The target is the periplasmic divalent cation tolerance protein CutA from Sphingomonadaceae.

Target sequence: MSEKIALVYTLFGSTEEARRVAMILIEEKLIVCANHLAPVVSQYLWEGELVEDQEHPSLFKTSDSNVAATMARLKELHGYDTPAILSWLADRAEPAFDNWVKAQLQRT

Starting minibinder: SVASRFSEAELRIILREFIRIRREAKREARAAGRPPWRAKGMLPKFVRYAMEVYGLSEEDAHELFAVMKRRYYKMARERQ

This is the structural model for those sequences.
């Protein structure tokens, strides 16, 4: 039963926040790395009105077994009251990258 | 942890200020036509308070924010 790599996605109110939170998660060995994507326009309805807002998405990589802990830690570090946090599994990973992820998440 | 630097009485005082800051940030978001649960001002306001009042490093202020969020959500869940 090979453990799969998991992806965790959220959006922050600023790039500065995203980088700080990622640093904490990496240092705590909850994730191996983060990709901070270009700012996006988020659209959604609120109180009957279409809202548009700029957000700063990040994609974190970790193991399936770390997902619950990562999402819990992320929720408490996140500046939003109720952030969007989603996760999914990578079906496959290139073997050298997969080995690197497992090595990085070992606690020493 | 940053929490261990404070007594339980002090942590309750800090939690009250966290709740006040949260409400202020949510009011500002509403006034700007944005959802209160995505208010952008909560974190920076709390970090500033923690650094100015308790002399914490920026890193410790962010950790205290996380501690306060944990306490707040536990408290809110228990009151439902």
């Amino acid at each position: 039963m090979s453990e799969k790599i998991a992806l965790v996605y959220t959006l922050f109110g600023s790039t500065e926040e995203a980088r700080r939170v990622a640093m904490i998660l990496i240092e705590e060995k909850l994730i191996v790395c983060a990709n901070h994507l270009a700012p996006v326009v988020s659209q959604y309805l609120w109180e009957g009105e279409l809202v548009e807002d700029q957000e700063h998405p990040s994609l974190f990589k970790t193991s399936d077994s770390n997902v619950a802990a990562t999402m819990a830690r992320l929720k408490e570090l996140h500046g939003y009251d109720t952030p969007a946090i989603l996760s999914w599994l990578a079906d496959r990973a290139e073997p050298a990258f997969d080995n690197w992820v497992k090595a990085q998440l070992q606690r020493t | 942890s940053v929490a261990s630097r404070f007594s339980e009485a002090e942590l309750r005082i800090i939690l009250r200020e966290f709740i006040r800051i949260r409400r202020e940030a949510k009011r500002e978001a509403r006034a700007a036509g944005r959802p209160p649960w995505r208010a952008k001002g909560m974190l920076p306001k709390f970090v500033r308070y923690a650094m100015e009042v308790y002399g914490l490093s920026e890193e410790d202020a962010h950790e205290l924010f996380a501690v306060m969020k944990r306490r707040y959500y536990k408290m809110a869940r228990e009151r439902q």

All structures and binding outcomes here are computed predictions, not experimental measurements.

## Binder positions 34 and 38

Is changing Arg34 to Lys and Arg38 to His, in the binder's loop, deleterious to binding? No, it is predicted to be advantageous.

Arg34 only grazes the target, whereas Lys34 hydrogen-bonds to the backbone of target Glu52. His38 gives up arginine's salt bridge with target Glu55, but stays against the target's Tyr44 and Tyr80 and adds hydrogen bonds to its Asp53 and the backbone of its Asp81. The smaller side chains may let the loop settle better. Both substitutions carry forward.

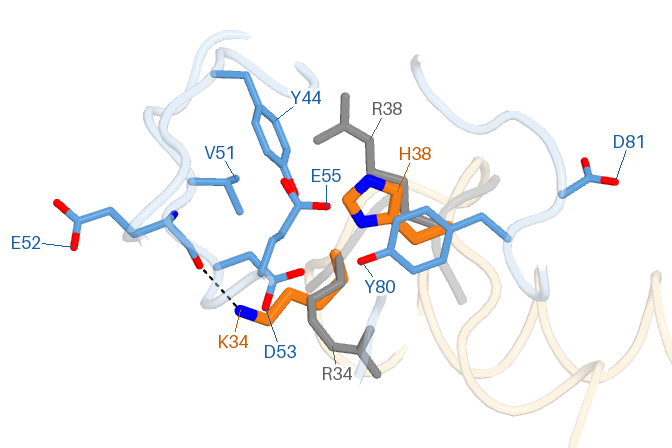
Arg34 to Lys and Arg38 to His near target Glu52, Asp53 and Glu55, with old side chains gray, new ones orange and target residues blue. Throughout, dashed lines are the polar contacts of just the one model drawn; only those that persist from model to model count as bonds in the text.

## Positions 26, 34 and 66

Can you tell me whether affinity is gained or lost with Lys26 to Arg in helix 1, Lys34 to Glu in the loop and Ala66 to Arg in helix 3? A large loss is predicted.

Arg26 preserves the salt bridge with target Asp81. Glu34, however, loses the bond to target Glu52 and puts negative charge beside target Asp53, while bulky Arg66 loses alanine's contact with target Glu76. Repulsion and poor fit may both contribute.

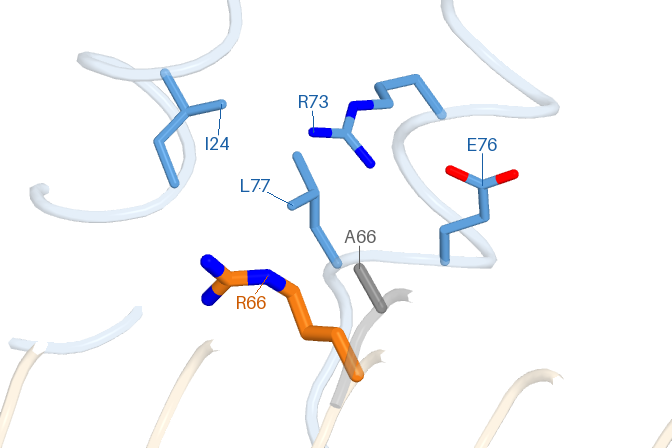
Ala66 to Arg near target Ile24, Arg73, Glu76 and Leu77.

## Positions 37 and 59

Which direction does affinity move with Trp37 to Tyr in the loop and Glu59 to Met in helix 3? Downward, in the prediction.

Met59 finds new hydrophobic contacts with the target's Met23 and Ile24. Tyr37 keeps tryptophan's backbone hydrogen bonds but trades contact with target Tyr44 for Thr82, and binder His38 loses its backbone bond to target Asp81. The disturbed loop may outweigh whatever methionine adds.

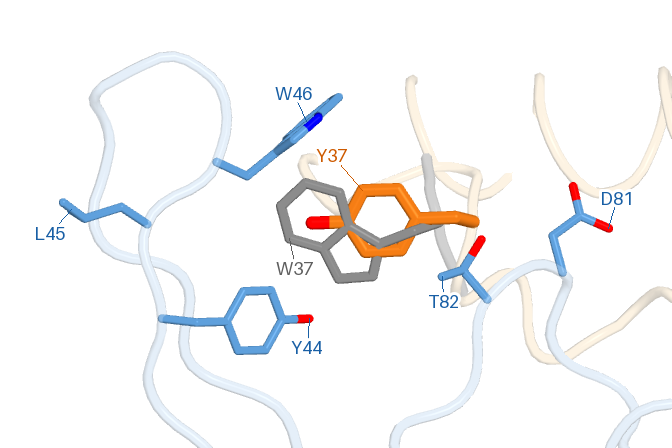
Trp37 to Tyr near target Tyr44, Trp46 and Thr82.

## Positions 38 and 62

True or false: His38 to Arg in the loop, with His62 to Asn in helix 3, outperforms the best design so far? False, it is expected to underperform.

Asn62 meets target Arg20 much as histidine does. Arg38 recovers the salt bridge with target Glu55 but forfeits the hydrogen bonds to the target's Asp53 and Asp81. This hints that histidine suits the loop better, although neither substitution is tested alone.

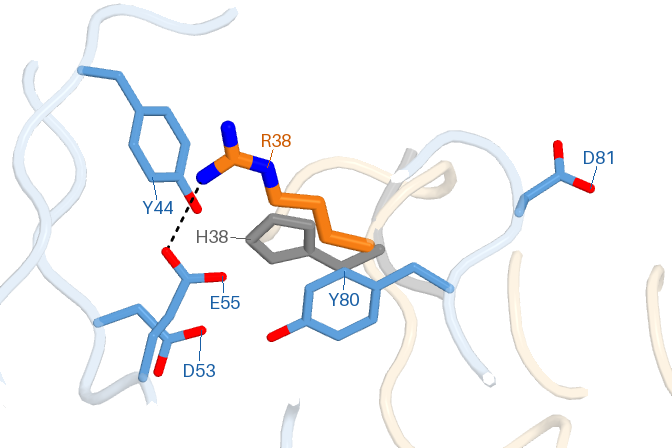
His38 to Arg near target Asp53, Glu55 and Asp81.

## Positions 37 and 69

Would you call Trp37 to His in the loop, with Lys69 to Asn in helix 3, a gain or a loss? Seemingly a loss of predicted binding.

His37 hydrogen-bonds to target Tyr44 but drops the backbone bond to target Thr82, and its ring offers less surface. Asn69 still bonds to the target's backbone, with Glu76 replacing Tyr80 as a partner. It lacks lysine's positive charge, which probably suits the carbonyls where this target helix ends.

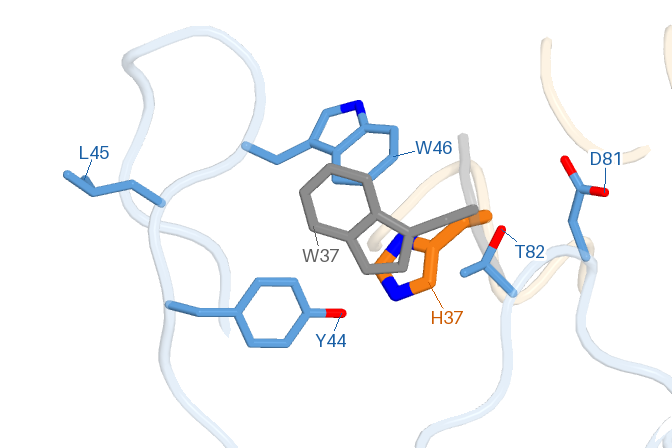
Trp37 to His near target Tyr44, Trp46 and Thr82.

## Positions 66 and 70

Up, down or flat: binding after Ala66 to Ser and Arg70 to Gln, both in helix 3? Down, as modelled.

Ser66 keeps alanine's contacts and adds a hydrogen bond to target Arg73. Gln70 avoids the like charge of that arginine, but exchanges a salt bridge with target Glu76 for a hydrogen bond. The lost charge pairing, or the cost of burying a hydroxyl, could explain the decline.

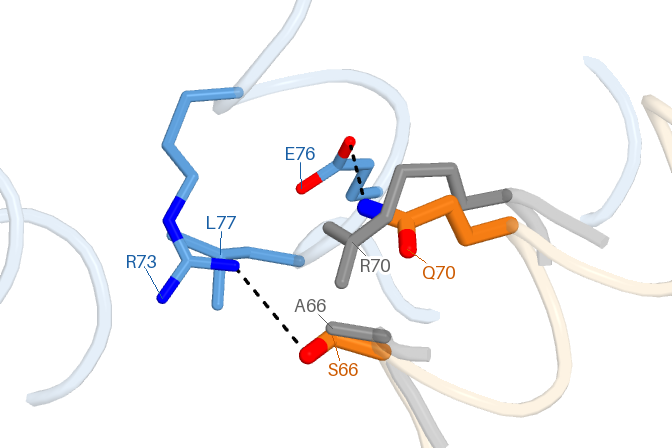
Ala66 to Ser and Arg70 to Gln near target Arg73, Glu76 and Leu77.

## Positions 36 and 66

Is Pro36 to Phe in the loop, with Ala66 to Asp in helix 3, deleterious? Yes, it is predicted to be severely so.

No reliable bound arrangement emerges, so we can reason only from the old contacts. Pro36 rests against target Trp46 and probably stiffens the loop. Ala66 lies against the target's Glu76 and Leu77, an acidic and hydrophobic setting unlikely to welcome aspartate.

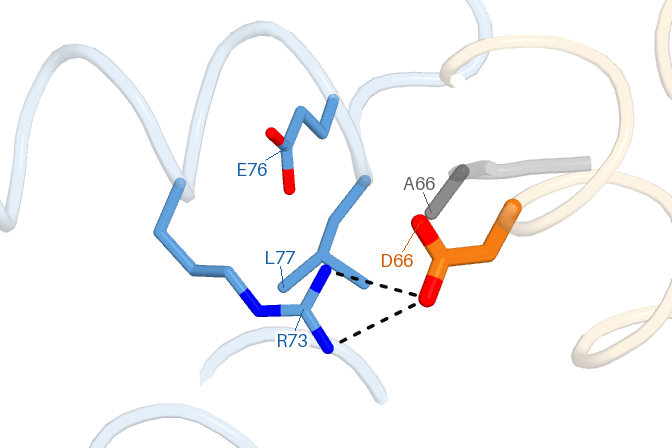
Ala66 to Asp near target Arg73, Glu76 and Leu77.

## Positions 28, 37 and 42

Does a mutant with Glu28 to Ala in helix 1, Trp37 to Tyr in the loop and Met42 to Phe in helix 2 gain or lose affinity? It loses predicted affinity.

Position 28 has no lasting target contact either way. Tyr37 again lets go of target Tyr44, and Phe42 merely brushes target Gly79, whereas methionine leans on target Asp81. Binder Arg22 and His38 also lose contacts with that aspartate, suggesting a looser fit around it.

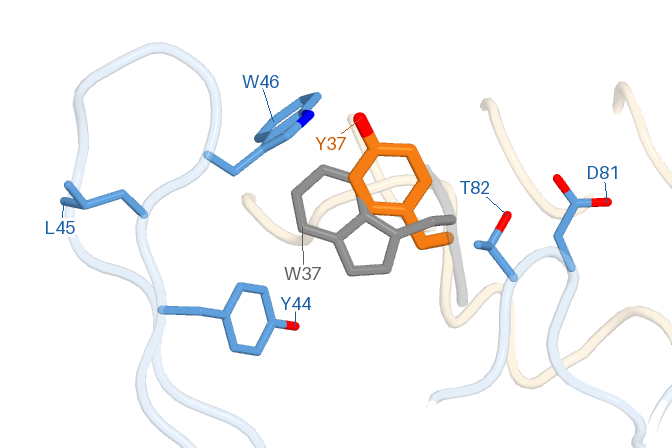
Trp37 to Tyr near target Tyr44, Trp46 and Asp81.

## Positions 65 and 73

Which way does affinity move with Phe65 to Tyr and Tyr73 to Leu, both in helix 3? Upward, by the computation.

Tyr65 keeps the contact with target Gly79, extends it to target His78 and hydrogen-bonds to the backbone of both. Leu73 stays against target Lys75 but loses tyrosine's bond to the backbone of target Asp81. The added hydroxyl at 65 is a plausible source of the gain, though the substitutions arrive together. Both carry forward.

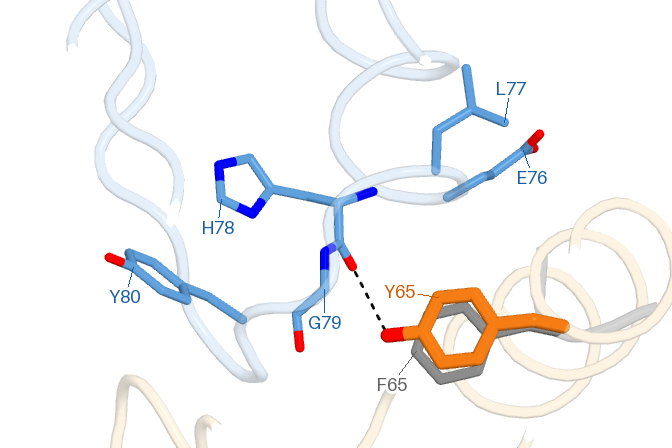
Phe65 to Tyr near target Leu77, His78 and Gly79.

## Positions 22, 36 and 62

True or false: Arg22 to Met in helix 1, Pro36 to Gln in the loop and His62 to Glu in helix 3 together beat the best design so far? False, predicted binding is far worse.

The mutant cannot be placed on the target with any certainty. It removes the charge that pairs with target Asp81, the proline beside target Trp46 and the histidine bonded to target Arg20. Any of these could matter.

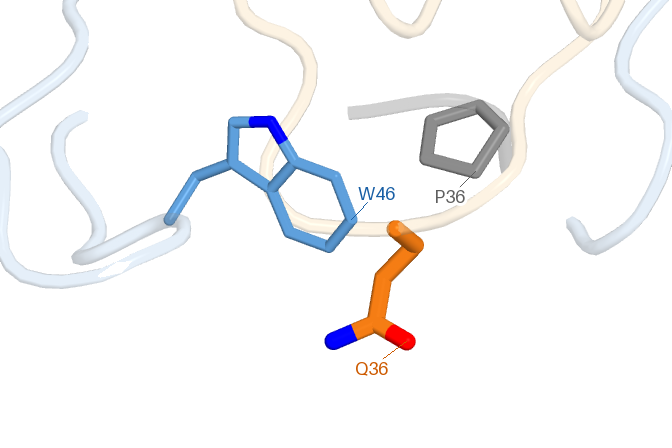
Pro36 to Gln near target Trp46, with the mutant laid onto the earlier design's pose.

## Positions 38 and 65

In your view, is His38 to Arg in the loop, with Tyr65 to Phe in helix 3, a gain or a loss? The prediction points to a loss.

Both restore starting residues. Phe65 has no hydroxyl and loses the bonds to the target's His78 and Gly79. Arg38 again pairs with target Glu55 at the expense of bonds to target Asp53 and Asp81. The recovered salt bridge apparently cannot make up the difference.

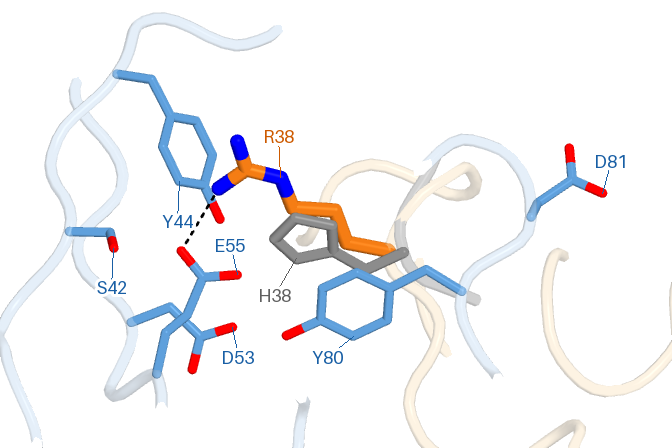
His38 to Arg near target Tyr44, Asp53, Glu55 and Asp81.

## Positions 47, 59 and 63

Up, down or flat after Val47 to Met in helix 2, plus Glu59 to Met and Glu63 to Arg in helix 3? Predicted binding goes up.

None of the replaced residues holds a steady target contact at this stage. Now Met47 reaches target Arg20, Met59 lies across the target's Arg20, Met23 and Ile24, and Arg63 forms a salt bridge with target Glu27. Long, flexible side chains seem to extend the interface along this target helix. All three carry forward.

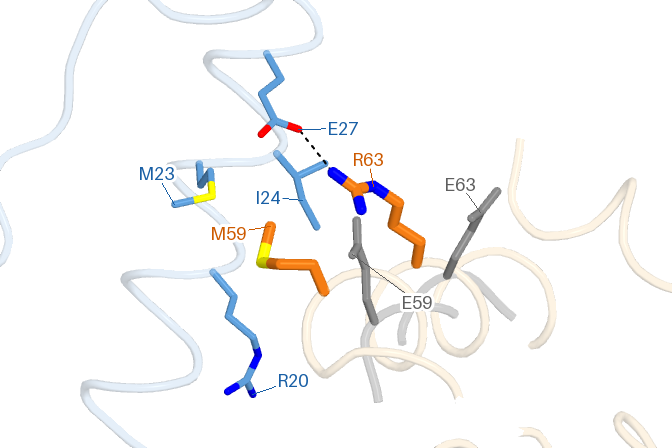
Glu59 to Met and Glu63 to Arg near target Arg20, Met23, Ile24 and Glu27.

## Positions 34 and 70

Is Lys34 to Tyr in the loop, with Arg70 to Lys in helix 3, deleterious? No, it is predicted to be about neutral.

Tyr34 trades lysine's hydrogen bond and salt bridge for packing against the target's Val51 and Asp53. Lys70 loses the salt bridge with target Glu76, but also the close approach to positive target Arg73. Gains and losses may cancel, and the best design so far stays unchanged.

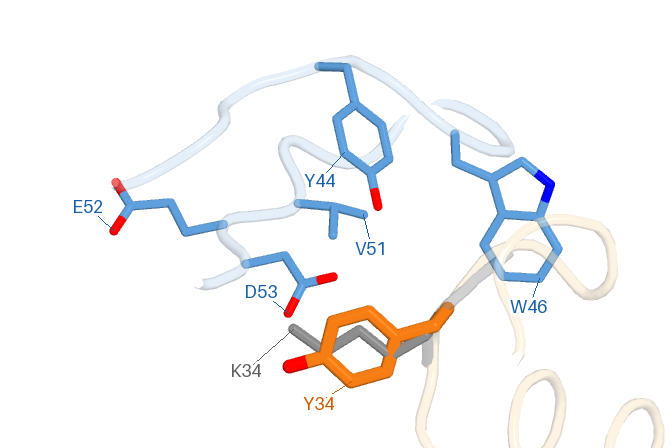
Lys34 to Tyr near target Val51, Glu52 and Asp53.

## Positions 37 and 47

Can you tell me whether Trp37 to Tyr in the loop, with Met47 to Val in helix 2, gains or loses affinity? It is computed to lose affinity.

Here Tyr37 keeps the same partners as tryptophan, so its contacts explain little. The shorter Val47 no longer reaches target Arg20, and binder His62 loses its hydrogen bonds to the target's Arg20 and Leu77. Methionine may help organize this patch.

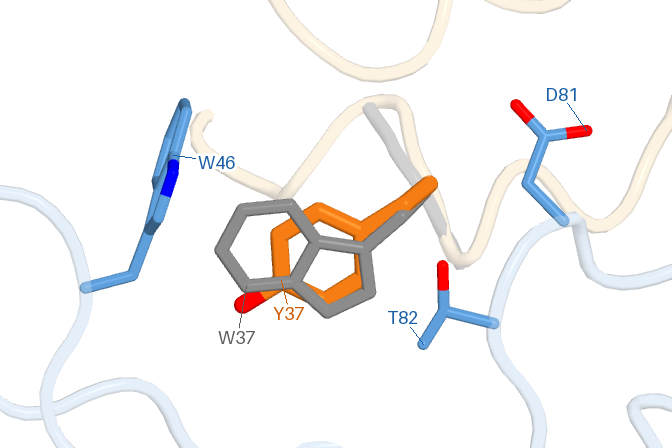
Trp37 to Tyr near target Trp46, Asp81 and Thr82.

## Positions 33 and 66

Where does affinity go with Gly33 to Leu in the loop and Ala66 to Arg in helix 3? Sharply downward, in the model.

Position 33 only skims the target either way, but glycine may permit a loop shape that leucine resists, and binder Lys34 loses its bonds to target Glu52 and Asp53. Arg66 gains a salt bridge with target Glu76, yet brings bulk and like charge up against target Arg73.

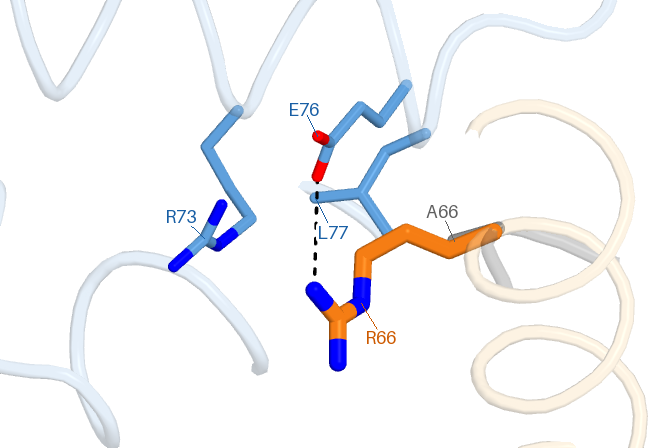
Ala66 to Arg near target Arg73, Glu76 and Leu77.

## Positions 13 and 62

True or false: Ile13 to Arg in helix 1, with His62 to Arg in helix 3, outperforms the best design so far? False, it is expected to bind less well.

Arg62 still touches target Arg20 but loses histidine's hydrogen bonds to that residue and to the backbone of target Leu77, a likely cost. Position 13 never steadily engages the target, though it could affect the binder's own fold.

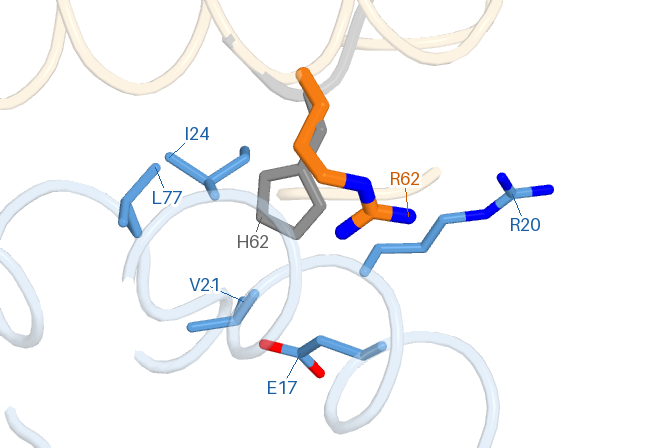
His62 to Arg near target Arg20 and Leu77.

## Positions 40, 62 and 73

Would you judge Lys40 to Gly in the loop, with His62 to Arg and Leu73 to Gln in helix 3, a gain or a loss? Seemingly a large loss of predicted binding.

Gly40 gives up the salt bridge with target Asp53, the bond to the backbone of target Gln54 and the contact with target Gly13. Arg62 touches the target's Glu17 and Ile24, but loses histidine's hydrogen bonds and sets like charge beside target Arg20. Gln73 scarcely reaches target Lys75. The damage may well be shared.

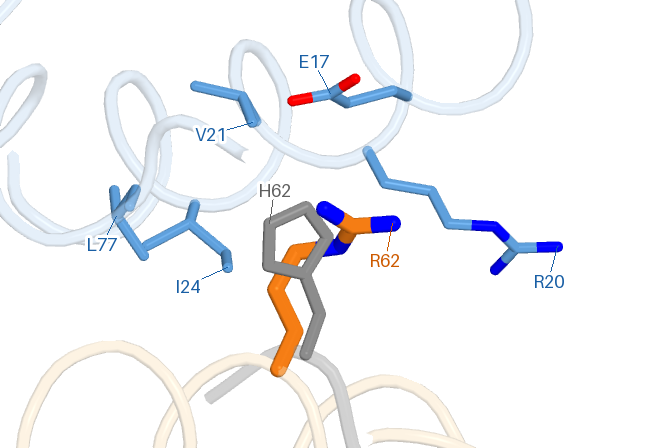
His62 to Arg near target Glu17, Arg20 and Ile24.

## Positions 26, 62 and 69

Up, down or flat after Lys26 to Asp in helix 1, with His62 to Ile and Lys69 to Asp in helix 3? Far down, as predicted.

There is no trustworthy complex to inspect. Asp26 would probably repel target Asp81, lysine's former partner. Asp69 cannot donate lysine's hydrogen bonds to the backbone of the target's Lys75, His78 and Tyr80, and Ile62 has no polar group to replace histidine's.

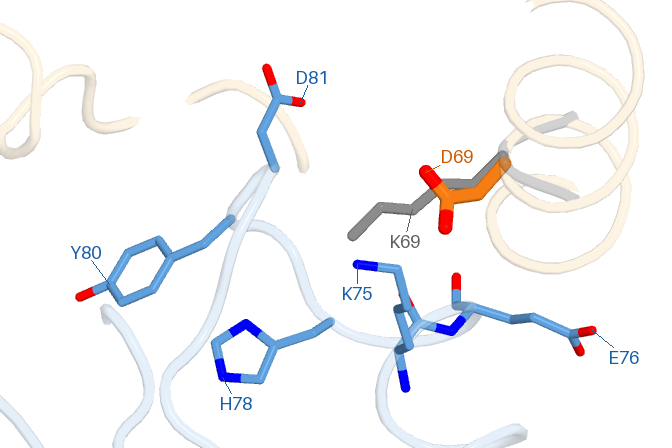
Lys69 to Asp near target Lys75, His78 and Tyr80, with the mutant laid onto the earlier design's pose.

## What CutA wants from a binder

The best design overall is the twelfth mutant, predicted to bind far better than the start and with a confidently modelled interface. It carries Arg34 to Lys, Arg38 to His, Val47 to Met, Glu59 to Met, Glu63 to Arg, Phe65 to Tyr and Tyr73 to Leu.

Final sequence: SVASRFSEAELRIILREFIRIRREAKREARAAGKPPWHAKGMLPKFMRYAMEVYGLSEMDAHRLYAVMKRRYLKMARERQ

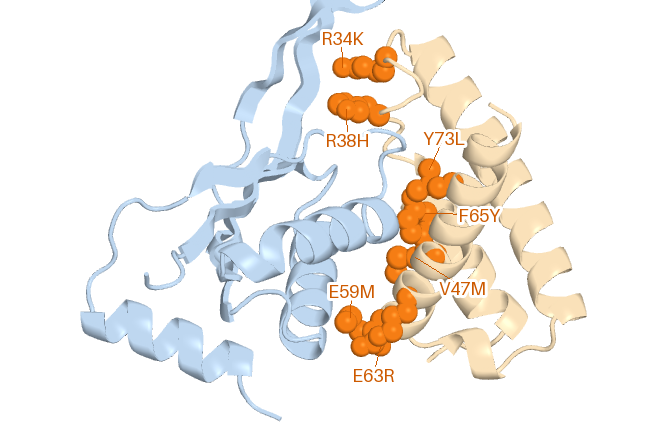
The final complex, with the target pale blue, the binder pale orange and side chains that differ from the start as orange spheres.

Because the substitutions come in groups, each position's preference is an inference. The predictions favor positive binder side chains facing the target's acids: Arg22 and Lys26 toward Asp81, Lys34 and Lys40 toward Asp53, Arg63 toward Glu27 and Arg70 toward Glu76. Positions 34 and 70 appear to have some latitude.

In the binder's loop, they favor the rings of Pro35, Pro36, Trp37 and His38 against the target's aromatic Tyr44, Trp46 and Tyr80. On the binder's helices, they favor hydrogen-bond donors, namely His62, Tyr65 and Lys69, for the target's backbone from Lys75 to Tyr80. Nonpolar binder residues complete the fit, with Met47 and Met59 along the target helix bearing Arg20, Leu73 against target Lys75 and a small Ala66 against target Glu76 and Leu77.

The predictions disfavor mutants that enlarge binder position 66, shrink the ring at 37, replace Pro36 or His62, or put acids beside the target's acids. They also caution against trusting a new salt bridge when it comes at the cost of packing or of hydrogen bonds to the target's backbone.